# Designing a nanobody against a BON domain-containing protein

The target is a BON domain-containing protein from Alphaproteobacteria.

Target sequence: MTVDETLQTNVLAELGCGPSVTAGHIGVTTKGGIVTLSGHVRNYMEKHAAERAAGRVKGVRTVVDQIEVRLPDHARRTDDESAATVVERLD

Starting nanobody, numbered sequentially along the chain: QVQLAESGGGLVQAGGSLRLSCAASGRTPLLPAMGWFRQAPGKERDFVAGIGVHGGSIYYADSVKGRFTITRDNYKNTLYLQMDSLKPEDTAVYYCKGGDPWLRGGFIYDVWGQGTLVTVSS

All structures and binding effects here are computed estimates that only experiments could confirm.

## 1. Pro32Tyr and Ile108Phe

The first variant puts aromatic rings into the binder's CDR1 and CDR3. The starting design, our current lead, has no reliable pose, so neither original residue has known contacts. With Pro32Tyr and Ile108Phe, the binder is predicted to hold the target less firmly. Its placement remains uncertain, leaving no structural explanation.

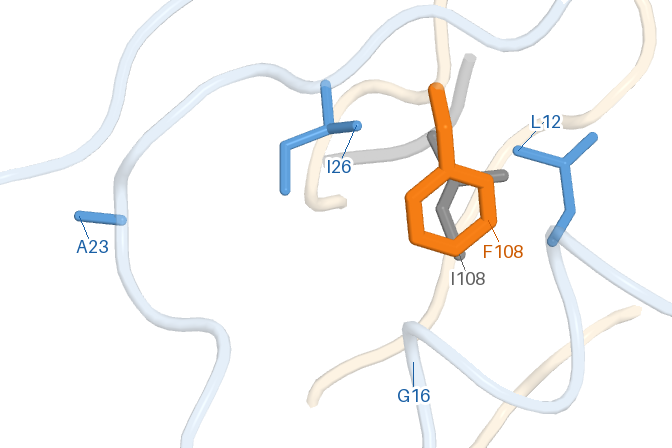
Ile108Phe near target Leu12, Gly16, Ala23 and Ile26, with the old side chain gray, the new one orange and target residues blue. These views use one predicted model apiece and draw its polar contacts as dashes; the text follows the consensus of the predictions, so the two can differ.

## 2. Ile58Thr

In CDR2, a hydrophobic residue with no assignable contacts becomes smaller and polar. Predicted binding by the Ile58Thr variant trails that of the current lead. Again there is no dependable pose from which to read a cause.

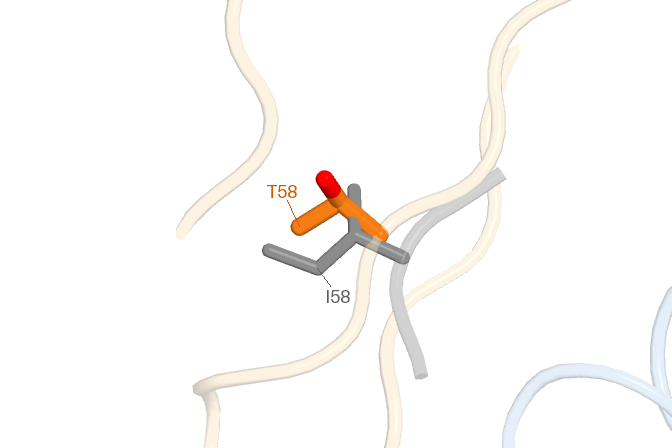
Ile58Thr, with the old binder laid onto the new pose and no target residue close enough to draw.

## 3. Tyr59Phe

This CDR2 mutation keeps the ring but removes the hydroxyl of a tyrosine whose partners are unknown. The modelled interaction loses strength against the current lead. Phenylalanine cannot make tyrosine's side-chain hydrogen bonds, but with neither design reliably placed, we cannot tell whether that matters here.

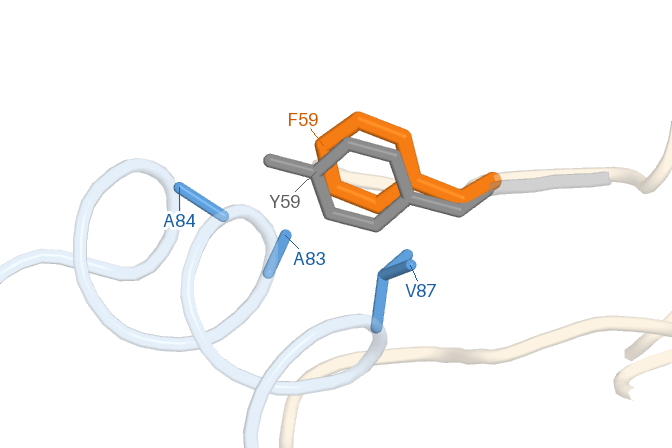
Tyr59Phe near target Ala83, Ala84 and Val87, with the old binder laid onto the new pose.

## 4. Ile51Met and Asp110Ser

A flexible side chain replaces a branched one in CDR2, and CDR3 gives up a negative charge. Neither original residue has established contacts. The variant is predicted to be affinity-lowering. Its pose is also unresolved, and the two effects cannot be separated.

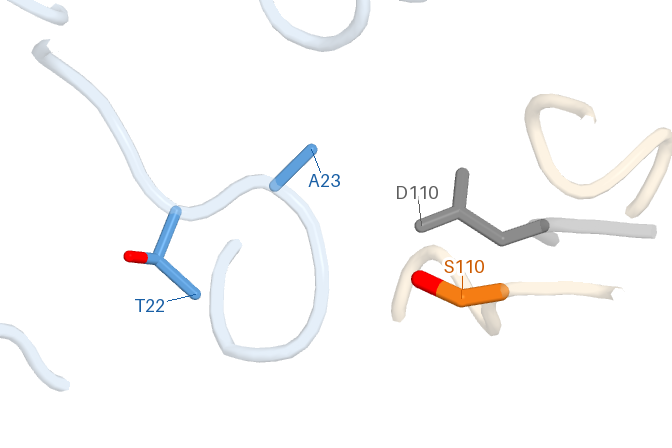
Asp110Ser near target Thr22 and Ala23.

## 5. Gly52Asn and Ile108Leu

CDR2 gains an amide side chain, while a CDR3 isoleucine becomes its isomer, leucine. The old residues have no defined partners. In silico, affinity improves over the current lead, and this variant takes its place.

A credible pose now appears. The binder's Asn52 rests against target Cys17, and its Leu108 against target Leu12, both in a helix. Asparagine adds hydrogen-bonding groups, and leucine branches farther from the backbone than isoleucine, which may fit the helical surface better. Either mutation, or both, could be responsible.

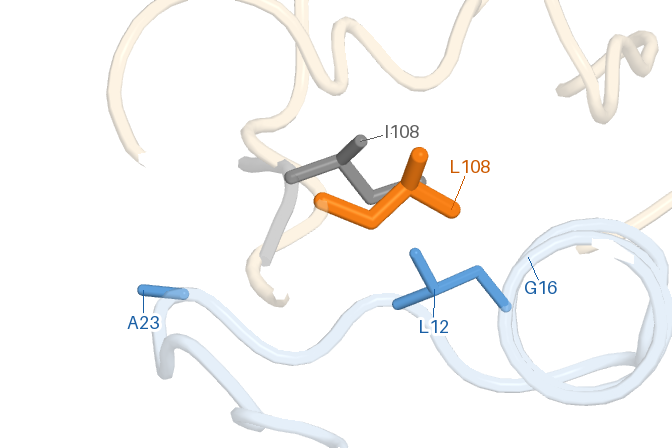
Ile108Leu beside target Leu12, Gly16 and Ala23.

## 6. Gly50Phe

The binder's Gly50, in CDR2, just grazes target Cys17. With Gly50Phe, the binder is expected to hold the target far less firmly. The pose becomes unreliable. Glycine has no side chain, so a likely explanation is that the ring intrudes where the two proteins must approach closely.

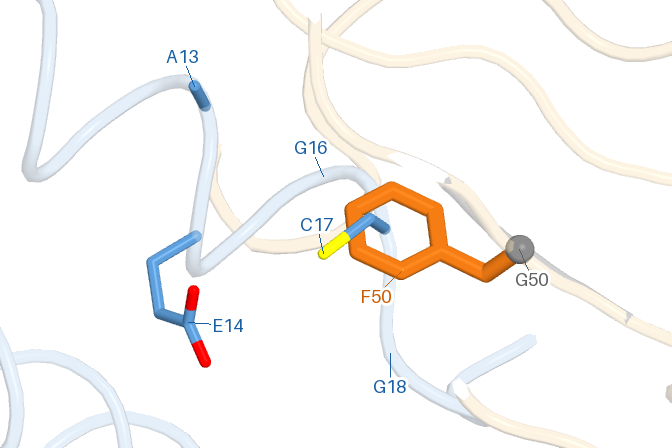
Gly50Phe laid onto the earlier design's pose, near target Ala13, Glu14, Gly16, Cys17 and Gly18.

## 7. Leu103Arg

Leu103 in CDR3 has no lasting contact with the target, and this mutation makes it positively charged. Computed binding by the Leu103Arg variant surpasses that of the current lead, so the mutation is carried forward.

Arg103 has no stable partner either, and the binder's Pro32 loses its packing against target Ala13. The contacts do not explain the gain. Arginine may simply suit an exposed position better than leucine.

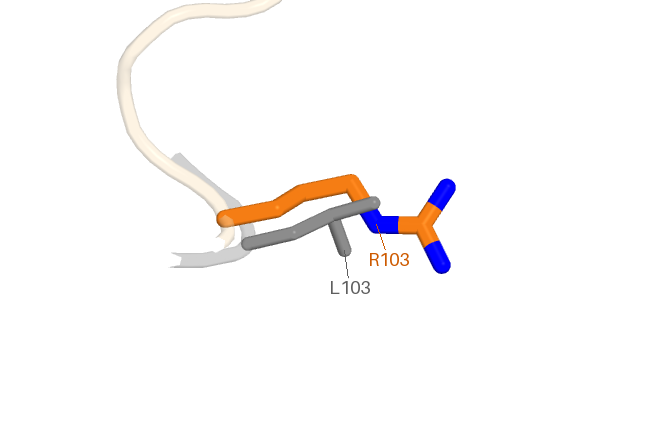
Leu103Arg, with the old binder laid onto the new pose and no target residue close enough to draw.

## 8. Gly50Asp

The binder's Gly50, lightly touching target Cys17, now receives a short acidic side chain. The predicted interaction loses a great deal of strength against the current lead, and no trustworthy pose remains. Burying a charge can be costly, but since an uncharged ring also fares badly here, lack of room is the simpler inference.

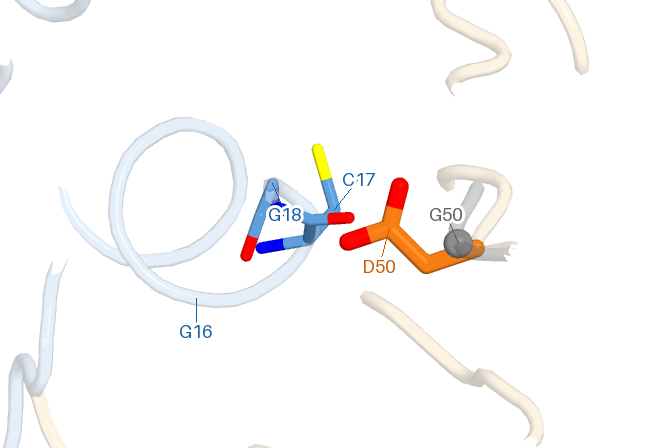
Gly50Asp laid onto the earlier design's pose, near target Gly16, Cys17 and Gly18.

## 9. Ser57Gly and Leu108Arg

In the binder, Ser57 of CDR2 hydrogen-bonds to target Glu14, and Leu108 lies against target Leu12. The variant is predicted to be strongly affinity-lowering, and it cannot be placed with confidence. Glycine removes the hydroxyl that serves Glu14, while arginine brings a charge to a hydrophobic contact. Both are plausible costs, and their shares are unknown.

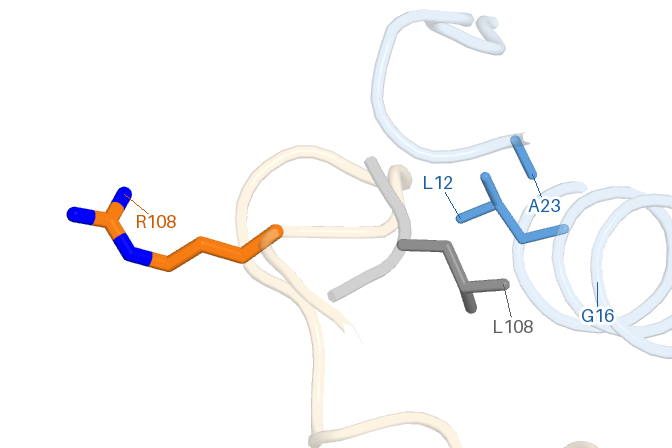
Leu108Arg laid onto the earlier design's pose, near target Leu12, Gly16 and Ala23.

## 10. Trp102Asn

The large CDR3 residue Trp102 only brushes target Thr9. In silico, the Trp102Asn variant's affinity is about on par with the current lead, which stays unchanged. Asn102 forms a hydrogen bond to Thr9, and this may compensate for whatever the ring contributed. A new hydrogen bond need not bring a net gain, since both partners must give up bonds to water.

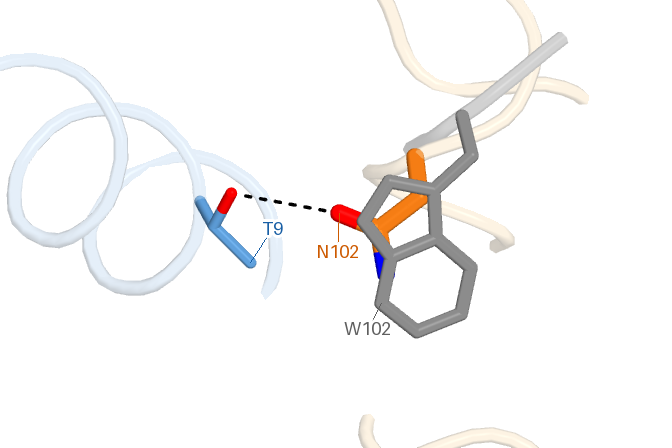
Trp102Asn beside target Thr9.

## 11. Trp102Thr

The same tryptophan, with its marginal contact to target Thr9, becomes threonine. With Trp102Thr, the binder is modelled as holding the target less firmly. Thr102 keeps no consistent contact. Tryptophan and asparagine both extend to the target, whereas threonine may be too short, so reach seems to matter more than polarity.

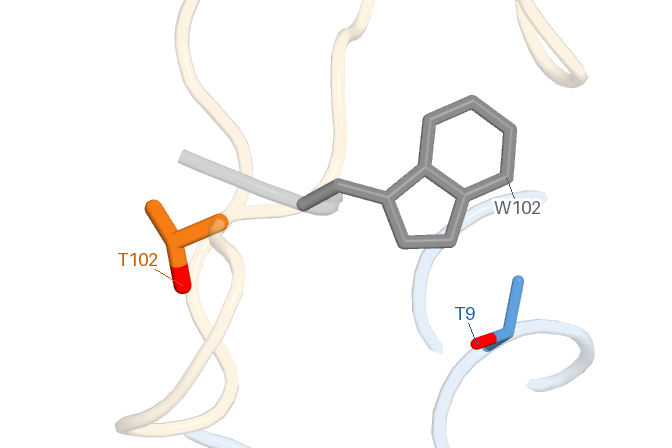
Trp102Thr near target Thr9.

## 12. Pro32Arg and Pro101Thr

Two binder prolines change together. Pro32 in CDR1 skims target Thr9 and Ala13, while Pro101 in CDR3 sits against target Thr9 and Leu12. Predicted binding by this variant trails that of the current lead.

The pose shifts, with Arg32 meeting the target at Thr9 and Thr101 at Leu12 and Ala13. Proline restricts the backbone, so replacing two may loosen the loops, though neither mutation can be singled out.

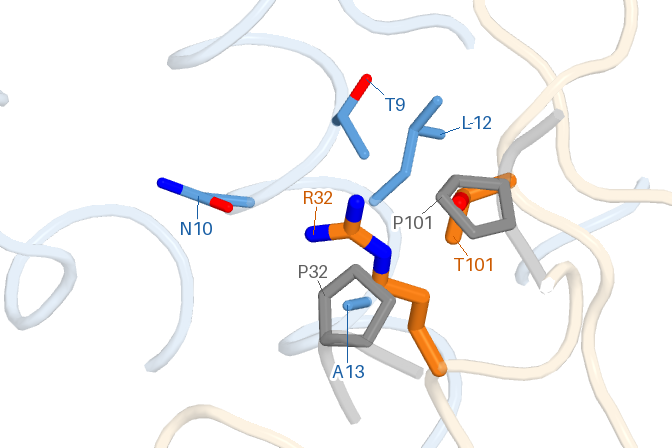
Pro101Thr and Pro32Arg beside target Thr9, Asn10, Leu12 and Ala13.

## 13. Pro32Ile

This time only the binder's Pro32 changes, from its light contact with target Thr9 and Ala13. The modelled interaction roughly keeps the strength of the current lead, and the mutation is not retained.

Ile32 packs against target Thr9, Leu12 and Ala13, but the binder's Pro101 loses its contacts with Thr9 and Leu12. The two loops appear to compete for one patch, so contact is exchanged with little net benefit.

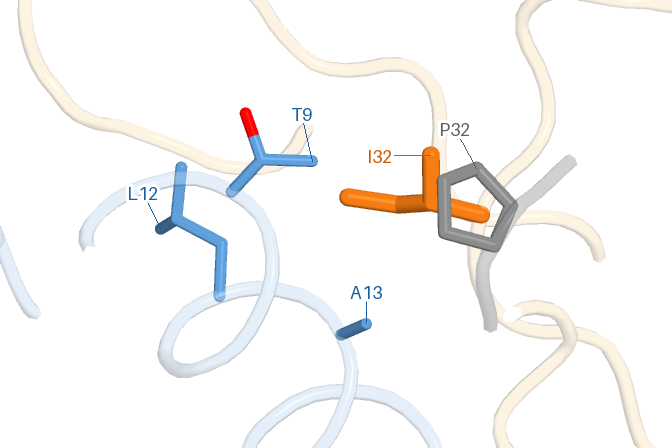
Pro32Ile beside target Thr9, Leu12 and Ala13.

## 14. Tyr59Trp and Phe107Ile

The binder's Tyr59 hydrogen-bonds to target Glu14 and Arg56 and packs against Glu14, Cys17 and Gly18. Its Phe107, in CDR3, covers target His25, Ile26 and Gly27. The variant is computed to be sharply affinity-lowering.

The binder shifts. Trp59 contacts target Cys17, Gly18, Pro19 and Arg56 but makes neither hydrogen bond, while Ile107 only grazes target Leu12, Gly24, Ile26 and Gly27. Tyrosine's hydroxyl can both donate to a carboxylate and accept from arginine, so its loss is a plausible cost, as is the looser packing at 107.

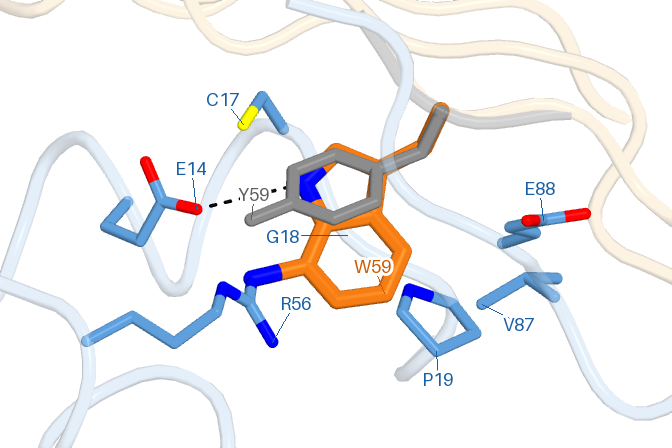
Tyr59Trp near target Glu14, Cys17, Gly18, Pro19 and Arg56, with the old binder laid onto the new pose.

## 15. Ala33Gln and Tyr59Val

Ala33 in CDR1 nestles against target Ala13, Gly16 and Cys17, and the binder's Tyr59 links target Glu14 and Arg56 while packing nearby. In silico, affinity declines steeply relative to the current lead, and the pose becomes uncertain. Glutamine may be too large for alanine's close fit, and valine supplies neither ring nor hydroxyl. Either could account for the decline.

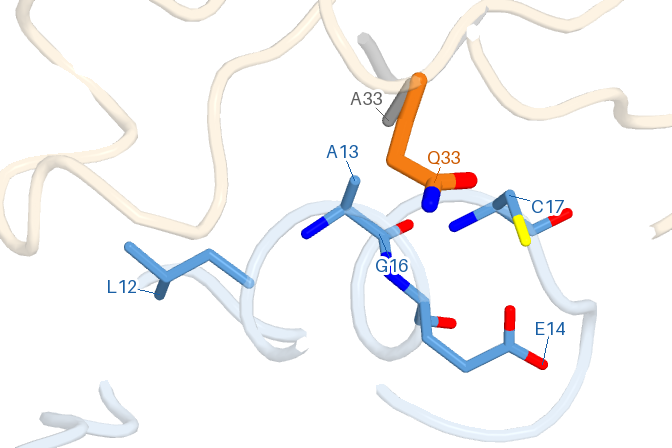
Ala33Gln laid onto the earlier design's pose, near target Leu12, Ala13, Glu14, Gly16 and Cys17.

## 16. Ile51Val and Pro101Arg

The binder's Ile51 has slight contact with target Cys17, and its Pro101 rests on target Thr9 and Leu12. With these mutations, the binder is predicted to hold the target much less firmly, and it has no convincing pose. Arginine could disturb the CDR3 backbone or crowd the helix, while valine could alter packing within the nanobody. This variant does not distinguish between them.

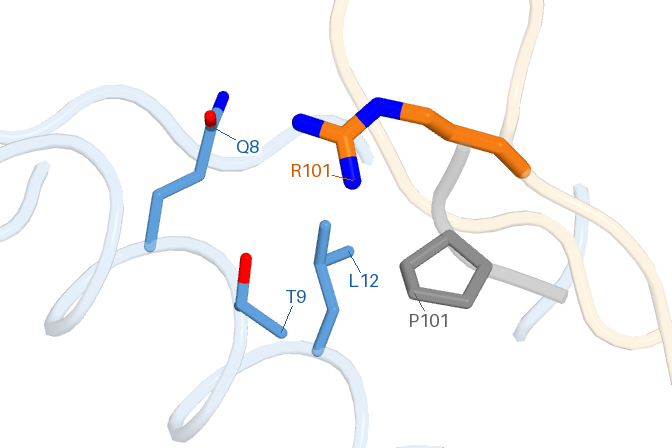
Pro101Arg near target Gln8, Thr9 and Leu12.

## 17. Asn52Tyr and Leu108Ile

The binder's Asn52 packs against target Ala13 and Cys17 and hydrogen-bonds to Glu14. Leu108, which contacts target Leu12, returns to isoleucine. Expected binding falls far behind that of the current lead, and no reliable pose survives.

Tyrosine may not fit where the compact amide does, and isoleucine may meet Leu12 less well. The result supports the pairing of Asn52 with Leu108 without showing which matters more.

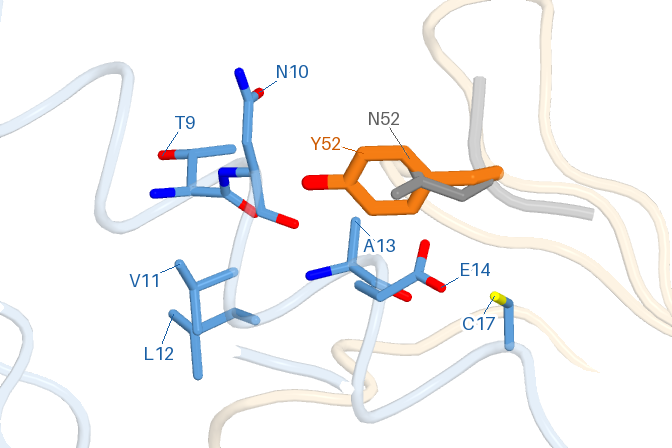
Asn52Tyr laid onto the earlier design's pose, near target residues including Asn10, Ala13, Glu14 and Cys17.

## 18. His54Ile and Phe107Arg

His54 in CDR2 leans on target Asn10, and the binder's Phe107 lies across target His25, Ile26 and Gly27. The predicted interaction gains considerable strength over the current lead, and both mutations are kept.

Ile54 packs against target Thr9 as well as Asn10, while Arg107 retains only His25. Elsewhere in the binder, Pro32 settles onto target Thr9 and Ala13, Asn52 gains a hydrogen bond to target Asn10, and Pro101 loses its packing on target Thr9 and Leu12. CDR1 and CDR2 may now sit better on the helix, though neither mutation can take sole credit. Broad aromatic contact at 107 appears dispensable in this combination.

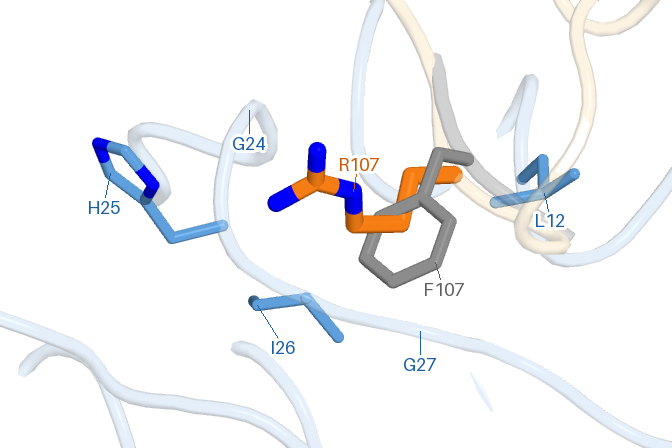
Phe107Arg near target Leu12, Gly24, His25, Ile26 and Gly27.

## The resulting design

The best design carries Gly52Asn, His54Ile, Leu103Arg, Phe107Arg and Ile108Leu. It has a confidently modelled interface and is predicted to bind far better than the starting nanobody.

Final sequence: QVQLAESGGGLVQAGGSLRLSCAASGRTPLLPAMGWFRQAPGKERDFVAGINVIGGSIYYADSVKGRFTITRDNYKNTLYLQMDSLKPEDTAVYYCKGGDPWRRGGRLYDVWGQGTLVTVSS

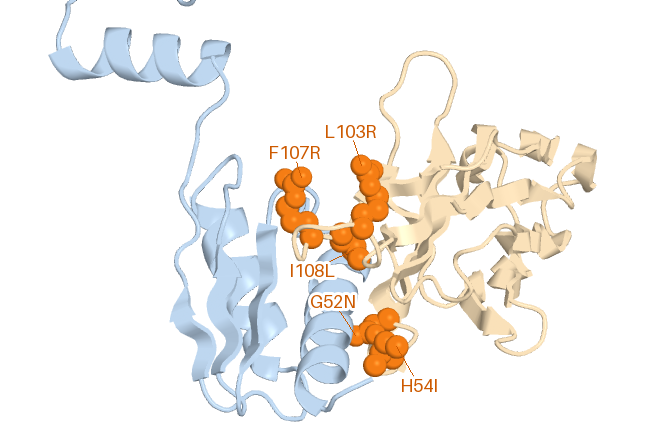
The final complex, with the target pale blue, the binder pale orange and side chains that differ from the start as orange spheres.

## What the predictions favor

The interface centers on the target's helical surface from Thr9 to Cys17. The predictions favor compact, nonpolar binder residues against it: Pro32 on Thr9 and Ala13, Ala33 on Ala13 and Gly16, Ile54 on Thr9 and Asn10, and Leu108 on Leu12.

CDR2 supplies a polar network around target Glu14. The models favor a small amide at 52, bonding to Glu14 and to Asn10, including its backbone; a hydroxyl at 57, also bonding to Glu14; and tyrosine at 59, bridging Glu14 and Arg56.

Around this core, framework Phe47 joins Tyr59 on the target's Gly18 and Pro19. In CDR3, Gly106 makes a backbone-to-backbone hydrogen bond with target Val28, Arg107 contacts target His25, and Trp102 reaches target Met1. Arginine is favored at 103 despite having no steady partner.

The clearest things to avoid are a bulky or acidic replacement for Gly50 and threonine at 102. Paired mutations also suggest caution about enlarging Ala33 or Asn52, removing the hydroxyls at 57 and 59, or putting arginine at 101 or 108. Overall, the predictions favor a close fit to the helix that preserves the hydrogen bonds around Glu14.